# An antibody Fv against a DUF1311 protein

The target was a DUF1311 domain-containing protein from Bacteroidota.

Target sequence: MKKNLLTVLLLLLSVGITQAQTREKAQTQDAETKEAINAFKTVDAELNAVFSKILTQYKSDTEFIKNVKEAQELWLKFRAAEVKAKFPDRTPGTYASGHTICVNDYLTELTVSRIVTLKIWLNGTYEGDICSGSVKIN

Starting design, numbered sequentially along each chain: VH: QVQLQQSGPELEKPGASVKISCKASGYTFTSHAMNWVKQSHGKSLEWIGLIFPGTGDASYNQKFRGKATLTVDKSSSTAYMDLLSLTSEDSAVYFCARPRRVGQGLEYWGSGTPVTVSS VL: DIELTQSPAIMSASPGEKVTMTCSASSSVKFFHWYQQKSGTSPKRWIYDTSKLASGVPGRFSGSGSGNSYSLTISSVEAEDDATYYCQQSDYTTATFGSGTKVEIK

A model of the two together, with the target as the first chain:
Amino acid sequence: MKKNLLTVLLLLLSVGITQAQTREKAQTQDAETKEAINAFKTVDAELNAVFSKILTQYKSDTEFIKNVKEAQELWLKFRAAEVKAKFPDRTPGTYASGHTICVNDYLTELTVSRIVTLKIWLNGTYEGDICSGSVKIN
Amino acid sequence: QVQLQQSGPELEKPGASVKISCKASGYTFTSHAMNWVKQSHGKSLEWIGLIFPGTGDASYNQKFRGKATLTVDKSSSTAYMDLLSLTSEDSAVYFCARPRRVGQGLEYWGSGTPVTVSS
Amino acid sequence: DIELTQSPAIMSASPGEKVTMTCSASSSVKFFHWYQQKSGTSPKRWIYDTSKLASGVPGRFSGSGSGNSYSLTISSVEAEDDATYYCQQSDYTTATFGSGTKVEIK
């Protein structure tokens, strides 16, 4: 009787320890997922803000405005397609539990890179730049 | 485990150029921007710039435009920085560093590459 | 370009003292971080996104601030806190470091 009671107590203790470790890991991954989602939301908002500033500053150049709007529309489709190429639809359960983190991190990196390119029009270029195109001269 | 392995110390003369490297491992090289940071002896940290390995696009601190050039080799997961027209002001330790995520600072750092410019 | 003014440049403290260092930006910043560096080592991310402690950072450290003004506080310094602390602002594509605050523990 004492041997059986001690064995049950040890098993219950080991199960309790394992459940606590699993819960802590899951809570940490949930926090990481929220951070990744929020990072993308924030950078996507910055992309829209940068684009809106360009449209405002260049509003008198109607041909540029037409073309930059088309370029941005195509780029947004490209961003979605890049994500689908890297993370194609698979049978449920194929991706690891951190999949959402990876998708949002990739979206974020693509979006920051686009912000760098668009900021060319906000930064402007130097007088005499033969490659200036539509970019404003400082 | 993320690791950034930098090339060894450089000793150069004024007017020369140097190319230092940062080999990345333990993650997908093209998924994270690589940053470069200068630290002169007894002085503060200076951000030089960053490069997106997937596109090759780089953004620079204005102070370092014309001084530093950032490149990558995707096939070897290696980032490079070229320093041109060296002067004694370029003597420093140069770090590569990578964020965990945009907006969360630089979590992973190389051990640094000392560059000494002397006549 | 955003400039960061970090103050003081150097301070001394005895174990158990509370210390606060500040970092002022020339304009509003998007993201704000602190790094700890000990002699002969690479910097370590210490506090990120204003107030979040990096992994392994003791709870005696805290960060606060908004807009142009940020601070790092050590509630009760310990000998291991002897280091230089750098502030950093960043946006999505650029960054700037402060000049550093050297903390000497006596």

All structures and binding effects here were computed and would need experiments to confirm them.

## Light-chain CDR3 and heavy-chain CDR1 and CDR3

The first variant, light-chain Y92R, replaced a tyrosine that lay against target Thr42, Val43, Glu46 and Val112. It came out behind the starting design in the prediction. The model could not place it reliably, perhaps because a charge suited this partly hydrophobic patch poorly.

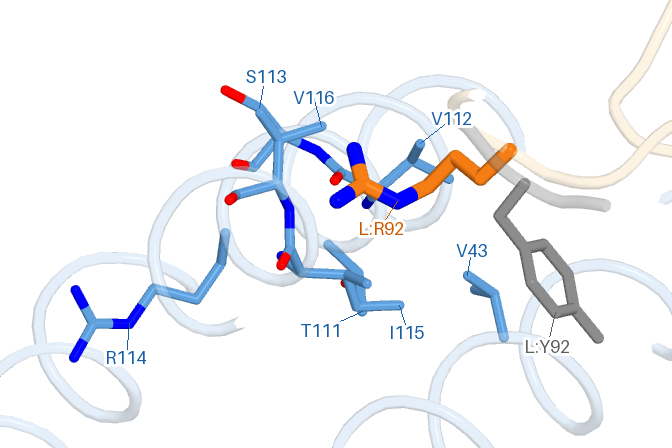
Light-chain Y92R overlaid on the earlier pose near target Val43, Val112 and Val116, with the old side chain gray, the new one orange and the target blue. Dashes in these pictures mark polar contacts in a single prediction; a bond that most other predictions lack is treated as absent in the text.

Light-chain Y92K changed the same tyrosine, while heavy-chain S31A removed a hydrogen bond to target Lys86. Predicted binding was weaker. Again no dependable pose emerged, and either mutation could have been responsible.

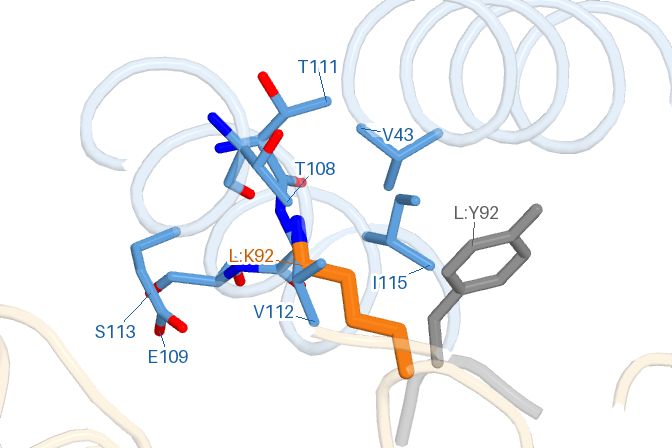
Light-chain Y92K overlaid on the earlier pose near target Val43 and Val112.

Heavy-chain R101Y replaced an arginine that formed salt bridges with target Glu32, Glu35 and Asp105 and rested on Glu35, Ala36 and Ala39. This was a poorer predicted binder. Its placement was uncertain, but losing a positive charge among acidic residues was a plausible cause.

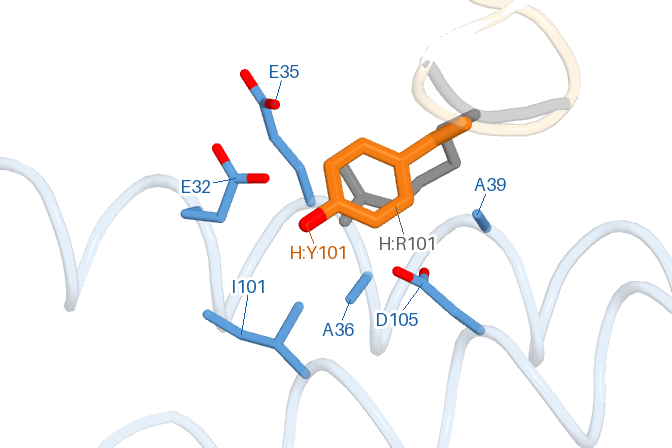
Heavy-chain R101Y overlaid on the earlier pose near target Glu32, Glu35 and Asp105.

Heavy-chain R101G and light-chain Y92E then changed that arginine and the tyrosine beside target Val43 together. By the model, the variant was less likely to bind. No reliable pose explained why, though glycine offered no side chain and glutamate might have repelled target Glu46. The starting design remained the working design.

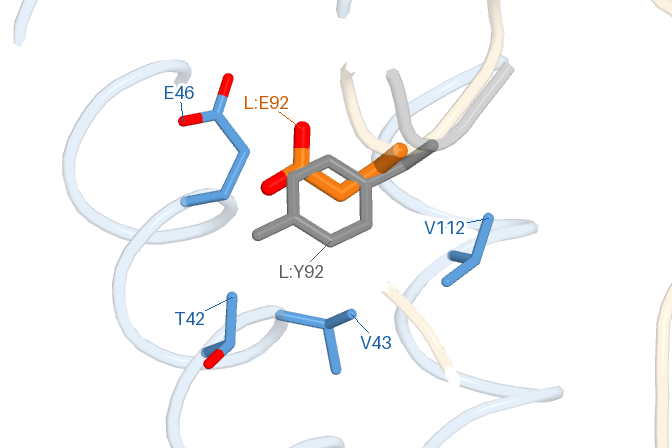
Light-chain Y92E with target Thr42, Val43, Glu46 and Val112.

## Heavy-chain CDR2 and its neighbours

Heavy-chain G54V added a side chain where glycine had made no consistent contact. It came out ahead in the prediction and became the working design. Valine nestled against target Tyr106, Glu109 and Leu110, probably covering unused nonpolar surface. Heavy-chain Ser59 also reached target Val116, and light-chain Thr93 gained a hydrogen bond to target Lys119.

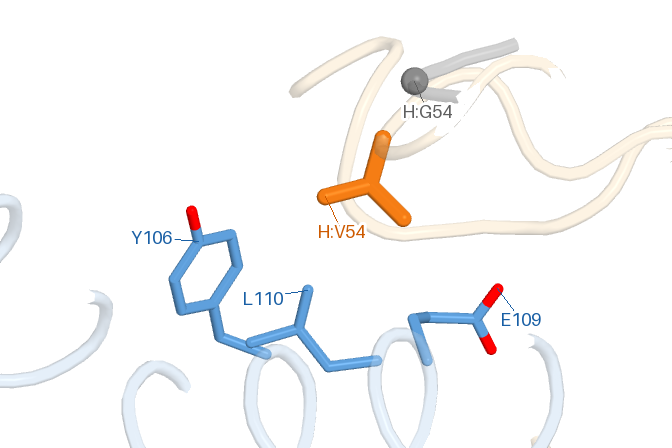
Heavy-chain G54V with target Tyr106, Glu109 and Leu110.

Heavy-chain F52L replaced a ring that touched target Val112, Ser113 and Val116. Predicted binding was much stronger, and the mutation was kept. Leucine retained Val112 and Ser113, and heavy-chain Val102 reached target Ala39, but Leu52 and heavy-chain Ser59 were both out of contact with Val116. The contacts did not explain so large a gain; the smaller side chain may have let the loops seat better.

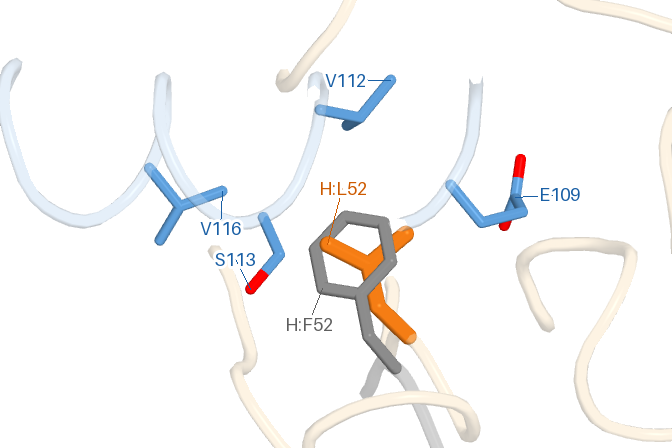
Heavy-chain F52L with target Val112, Ser113 and Val116.

The next variant paired heavy-chain A33L and T55I. Ala33 had hydrogen-bonded through backbone to target Glu109, and Thr55 had touched and hydrogen-bonded to target Ser113. The pair fell far behind in the prediction. Leu33 met target Val112 and Ile55 still touched Ser113, but both original bonds disappeared, and heavy-chain Asp57 shifted its bond from Ser113 to target Thr117. Although heavy-chain His32 picked up a backbone bond to Glu109, the added bulk may have disturbed a close polar fit.

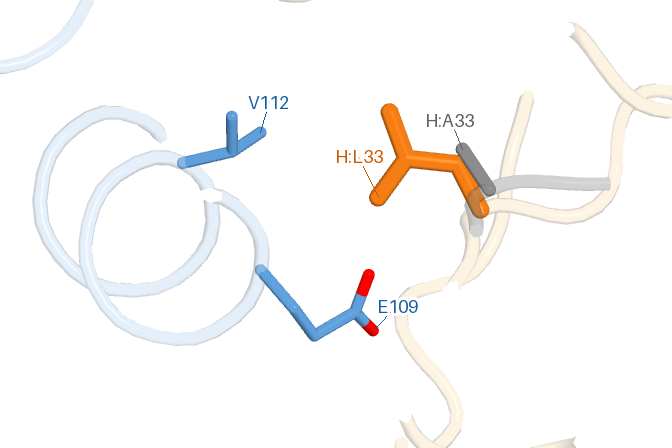
Heavy-chain A33L with target Glu109 and Val112.

## The CDR3 loops

Heavy-chain R101Y was tried again on the current working design, where arginine still paired with target Glu32, Glu35 and Asp105. It was a far poorer predicted binder. Tyrosine lay against Glu35 and Ala36 without salt bridges, and heavy-chain Arg100 lost its own bridge to Glu35. Packing apparently could not substitute for charge.

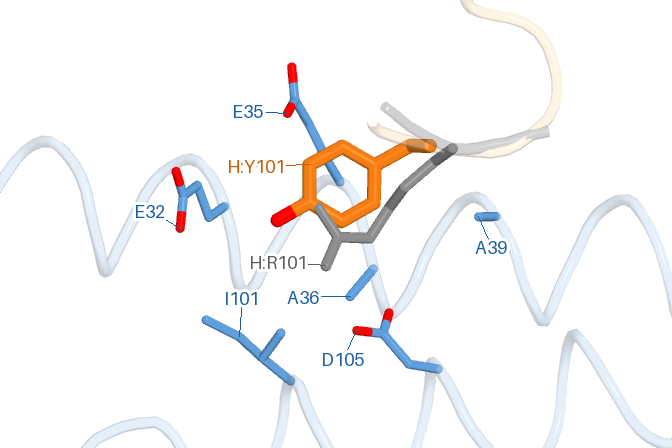
Heavy-chain R101Y with target Glu32, Glu35, Ala36 and Asp105.

Heavy-chain Q104Y replaced a glutamine that only grazed target Glu35, and light-chain Y92I replaced the tyrosine on target Thr42, Val43 and Glu46. The model judged this variant more likely to bind, and both mutations were carried forward. Tyr104 leaned on Glu35 and hydrogen-bonded to target Asn38, while Ile92 touched Val43, Glu46 and Val112. Light-chain Phe31 now covered Thr42, and heavy-chain Val102 moved from target Ala39 and Thr108 to Val43. Either mutation may have helped, but position 92 seemed to need nonpolar packing more than an aromatic ring.

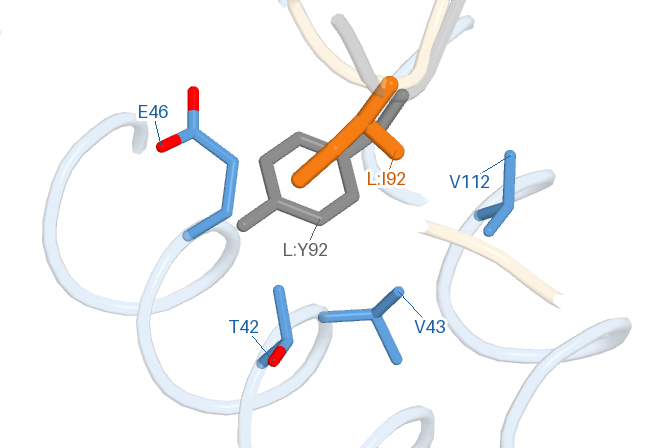
Light-chain Y92I with target Thr42, Val43, Glu46 and Val112.

## Across the heavy-chain loops

Heavy-chain H32K changed a histidine in faint contact with target Asp105 and Glu109. Predicted binding was about the same, so histidine stayed. Lysine formed a salt bridge with Asp105, but the cost of shedding water may have offset it.

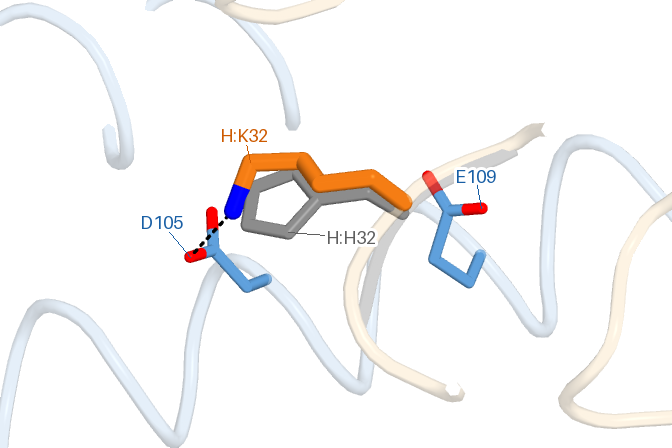
Heavy-chain H32K with target Asp105 and Glu109.

Heavy-chain V54I lengthened the valine resting on target Tyr106 and Glu109. The variant came out level in the prediction, and valine was retained. Isoleucine also touched Leu110, as valine had in some models, so the extra carbon probably added little.

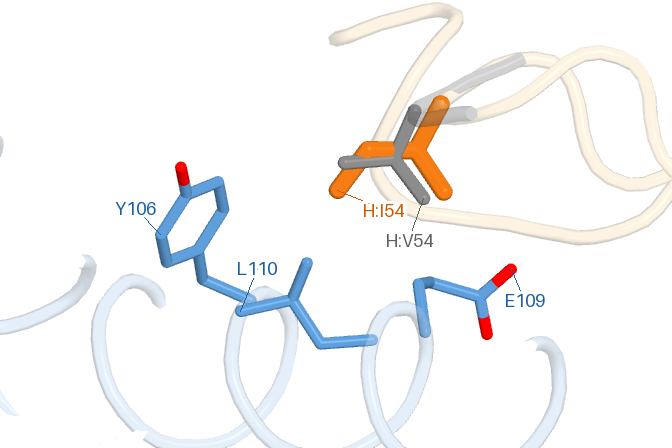
Heavy-chain V54I with target Tyr106, Glu109 and Leu110.

Heavy-chain D57I removed a hydrogen bond to target Ser113, and light-chain F32L changed a residue with no regular target contact. This better predicted binder became the working design. Ile57 settled against target Val116, while Leu32 still made no lasting contact. Trading a charge for hydrophobic packing was a plausible explanation, although an indirect effect of Leu32 could not be excluded.

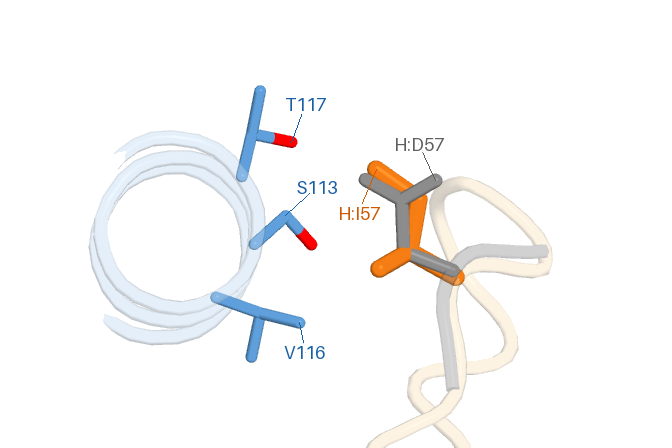
Heavy-chain D57I with target Ser113, Val116 and Thr117.

Heavy-chain V54H and Y104Q replaced the valine on target Tyr106, Glu109 and Leu110 and the tyrosine on target Glu35 and Asn38. Together they came out behind in the prediction. His54 hydrogen-bonded to Tyr106 and, through backbone, to Glu109, but left Leu110. Gln104 merely brushed Glu35, and heavy-chain Ala33 lost its bond to Glu109. The new polar contacts apparently did not repay the losses at these sites.

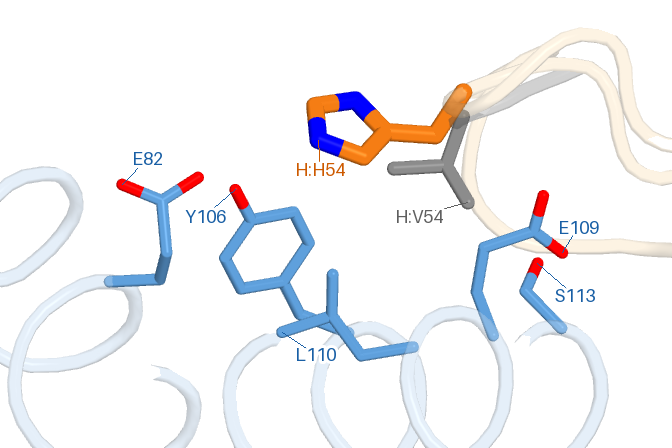
Heavy-chain V54H with target Tyr106, Glu109 and Leu110.

Heavy-chain S31K and Y104R changed a serine now just skimming target Asp105 and Glu109, and the tyrosine bonded to target Asn38. Predicted binding was much weaker. Lys31 formed a salt bridge with Asp105, and Arg104 with Glu35. However, the Asn38 bond vanished, heavy-chain Ala33 lost its Glu109 bond, and heavy-chain Val54 left target Tyr106. The long charged side chains may have displaced better interactions.

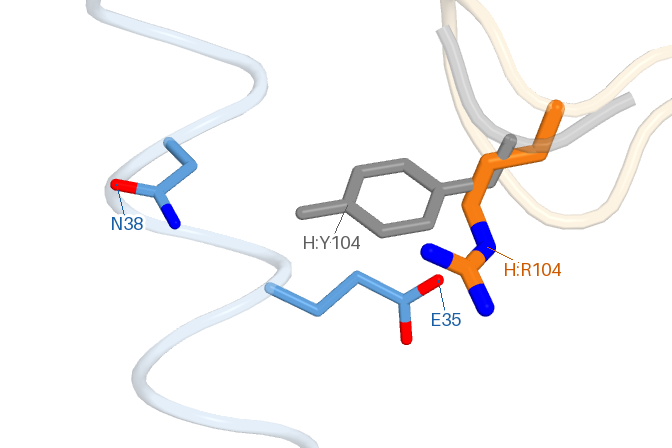
Heavy-chain Y104R with target Glu35 and Asn38.

Heavy-chain I57M altered the isoleucine on target Val116. By the model, binding was about equally likely, and isoleucine remained. Methionine touched the same valine, suggesting that the site accepted more than one hydrophobic shape.

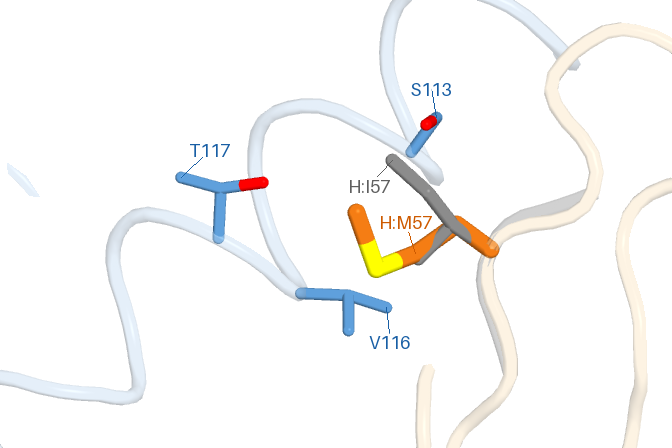
Heavy-chain I57M with target Ser113, Val116 and Thr117.

Heavy-chain I57L changed that isoleucine again, alongside heavy-chain S31K at the serine near target Asp105 and Glu109. The result was a much poorer predicted binder. Leu57 kept the Val116 contact, but Lys31 found no stable partner. Heavy-chain Ala33 lost its Glu109 bond, heavy-chain Val54 left Tyr106 and Glu109, and light-chain Asp91 approached the like-charged target Glu46. Similar losses in both S31K variants cast suspicion on lysine, though it was never tested alone.

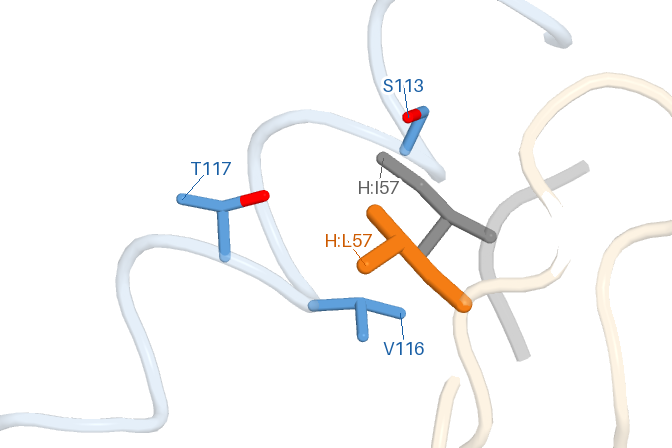
Heavy-chain I57L with target Ser113, Val116 and Thr117.

Heavy-chain R101L replaced the arginine that bridged to target Glu35 and Asp105 and lay along Ala36 and Ala39. The model found it less likely to bind. Leucine touched Glu35 and Ala39 without salt bridges, and heavy-chain Tyr104 lost its bond to target Asn38. As with tyrosine and glycine, the missing charge was the likely problem.

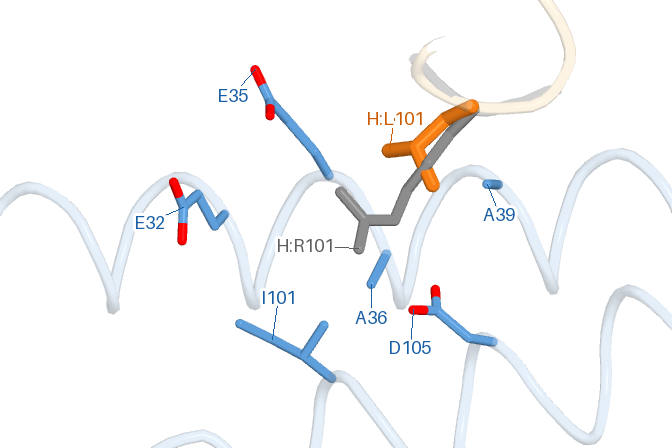
Heavy-chain R101L with target Glu35, Ala39 and Asp105.

## The whole interface

The best design carried heavy-chain F52L, G54V, D57I and Q104Y with light-chain F32L and Y92I. Its interface was confidently modelled, and its predicted binding was far stronger than the starting design's.

Final design: VH: QVQLQQSGPELEKPGASVKISCKASGYTFTSHAMNWVKQSHGKSLEWIGLILPVTGIASYNQKFRGKATLTVDKSSSTAYMDLLSLTSEDSAVYFCARPRRVGYGLEYWGSGTPVTVSS VL: DIELTQSPAIMSASPGEKVTMTCSASSSVKFLHWYQQKSGTSPKRWIYDTSKLASGVPGRFSGSGSGNSYSLTISSVEAEDDATYYCQQSDITTATFGSGTKVEIK

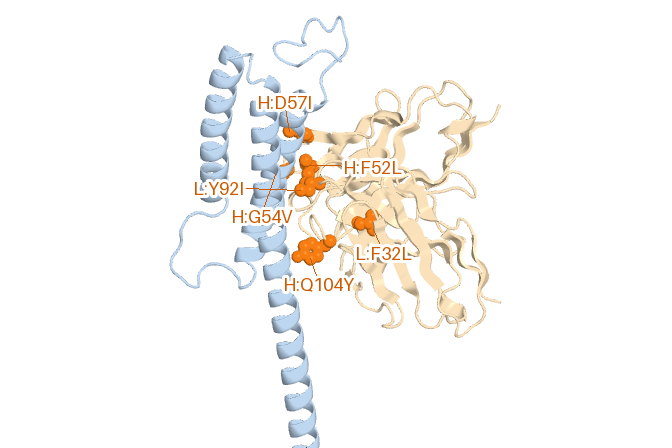
The final complex, with the target pale blue, the binder pale orange and the side chains changed from the start as orange spheres.

The predictions favored modest hydrophobic side chains against the target's helices: heavy-chain Leu52 on target Val112 and Ser113, valine or isoleucine at heavy-chain 54 on target Tyr106 and Leu110, isoleucine or methionine at heavy-chain 57 on target Val116, and light-chain Ile92 on target Val43 and Val112.

They also favored specific polar partners, above all heavy-chain Arg101 for target Glu35 and Asp105. In the best design, heavy-chain Arg100 and Tyr104 engaged target Glu35 and Asn38, respectively, while light-chain Lys30 and Asp91 paired with target Glu46 and Lys119.

The changes to avoid, by these predictions, were a neutral residue at heavy-chain 101, a charge at light-chain 92, joint enlargement of heavy-chain Ala33 and Thr55, and probably lysine at heavy-chain 31. Additional salt bridges to this acidic surface did not improve predicted binding.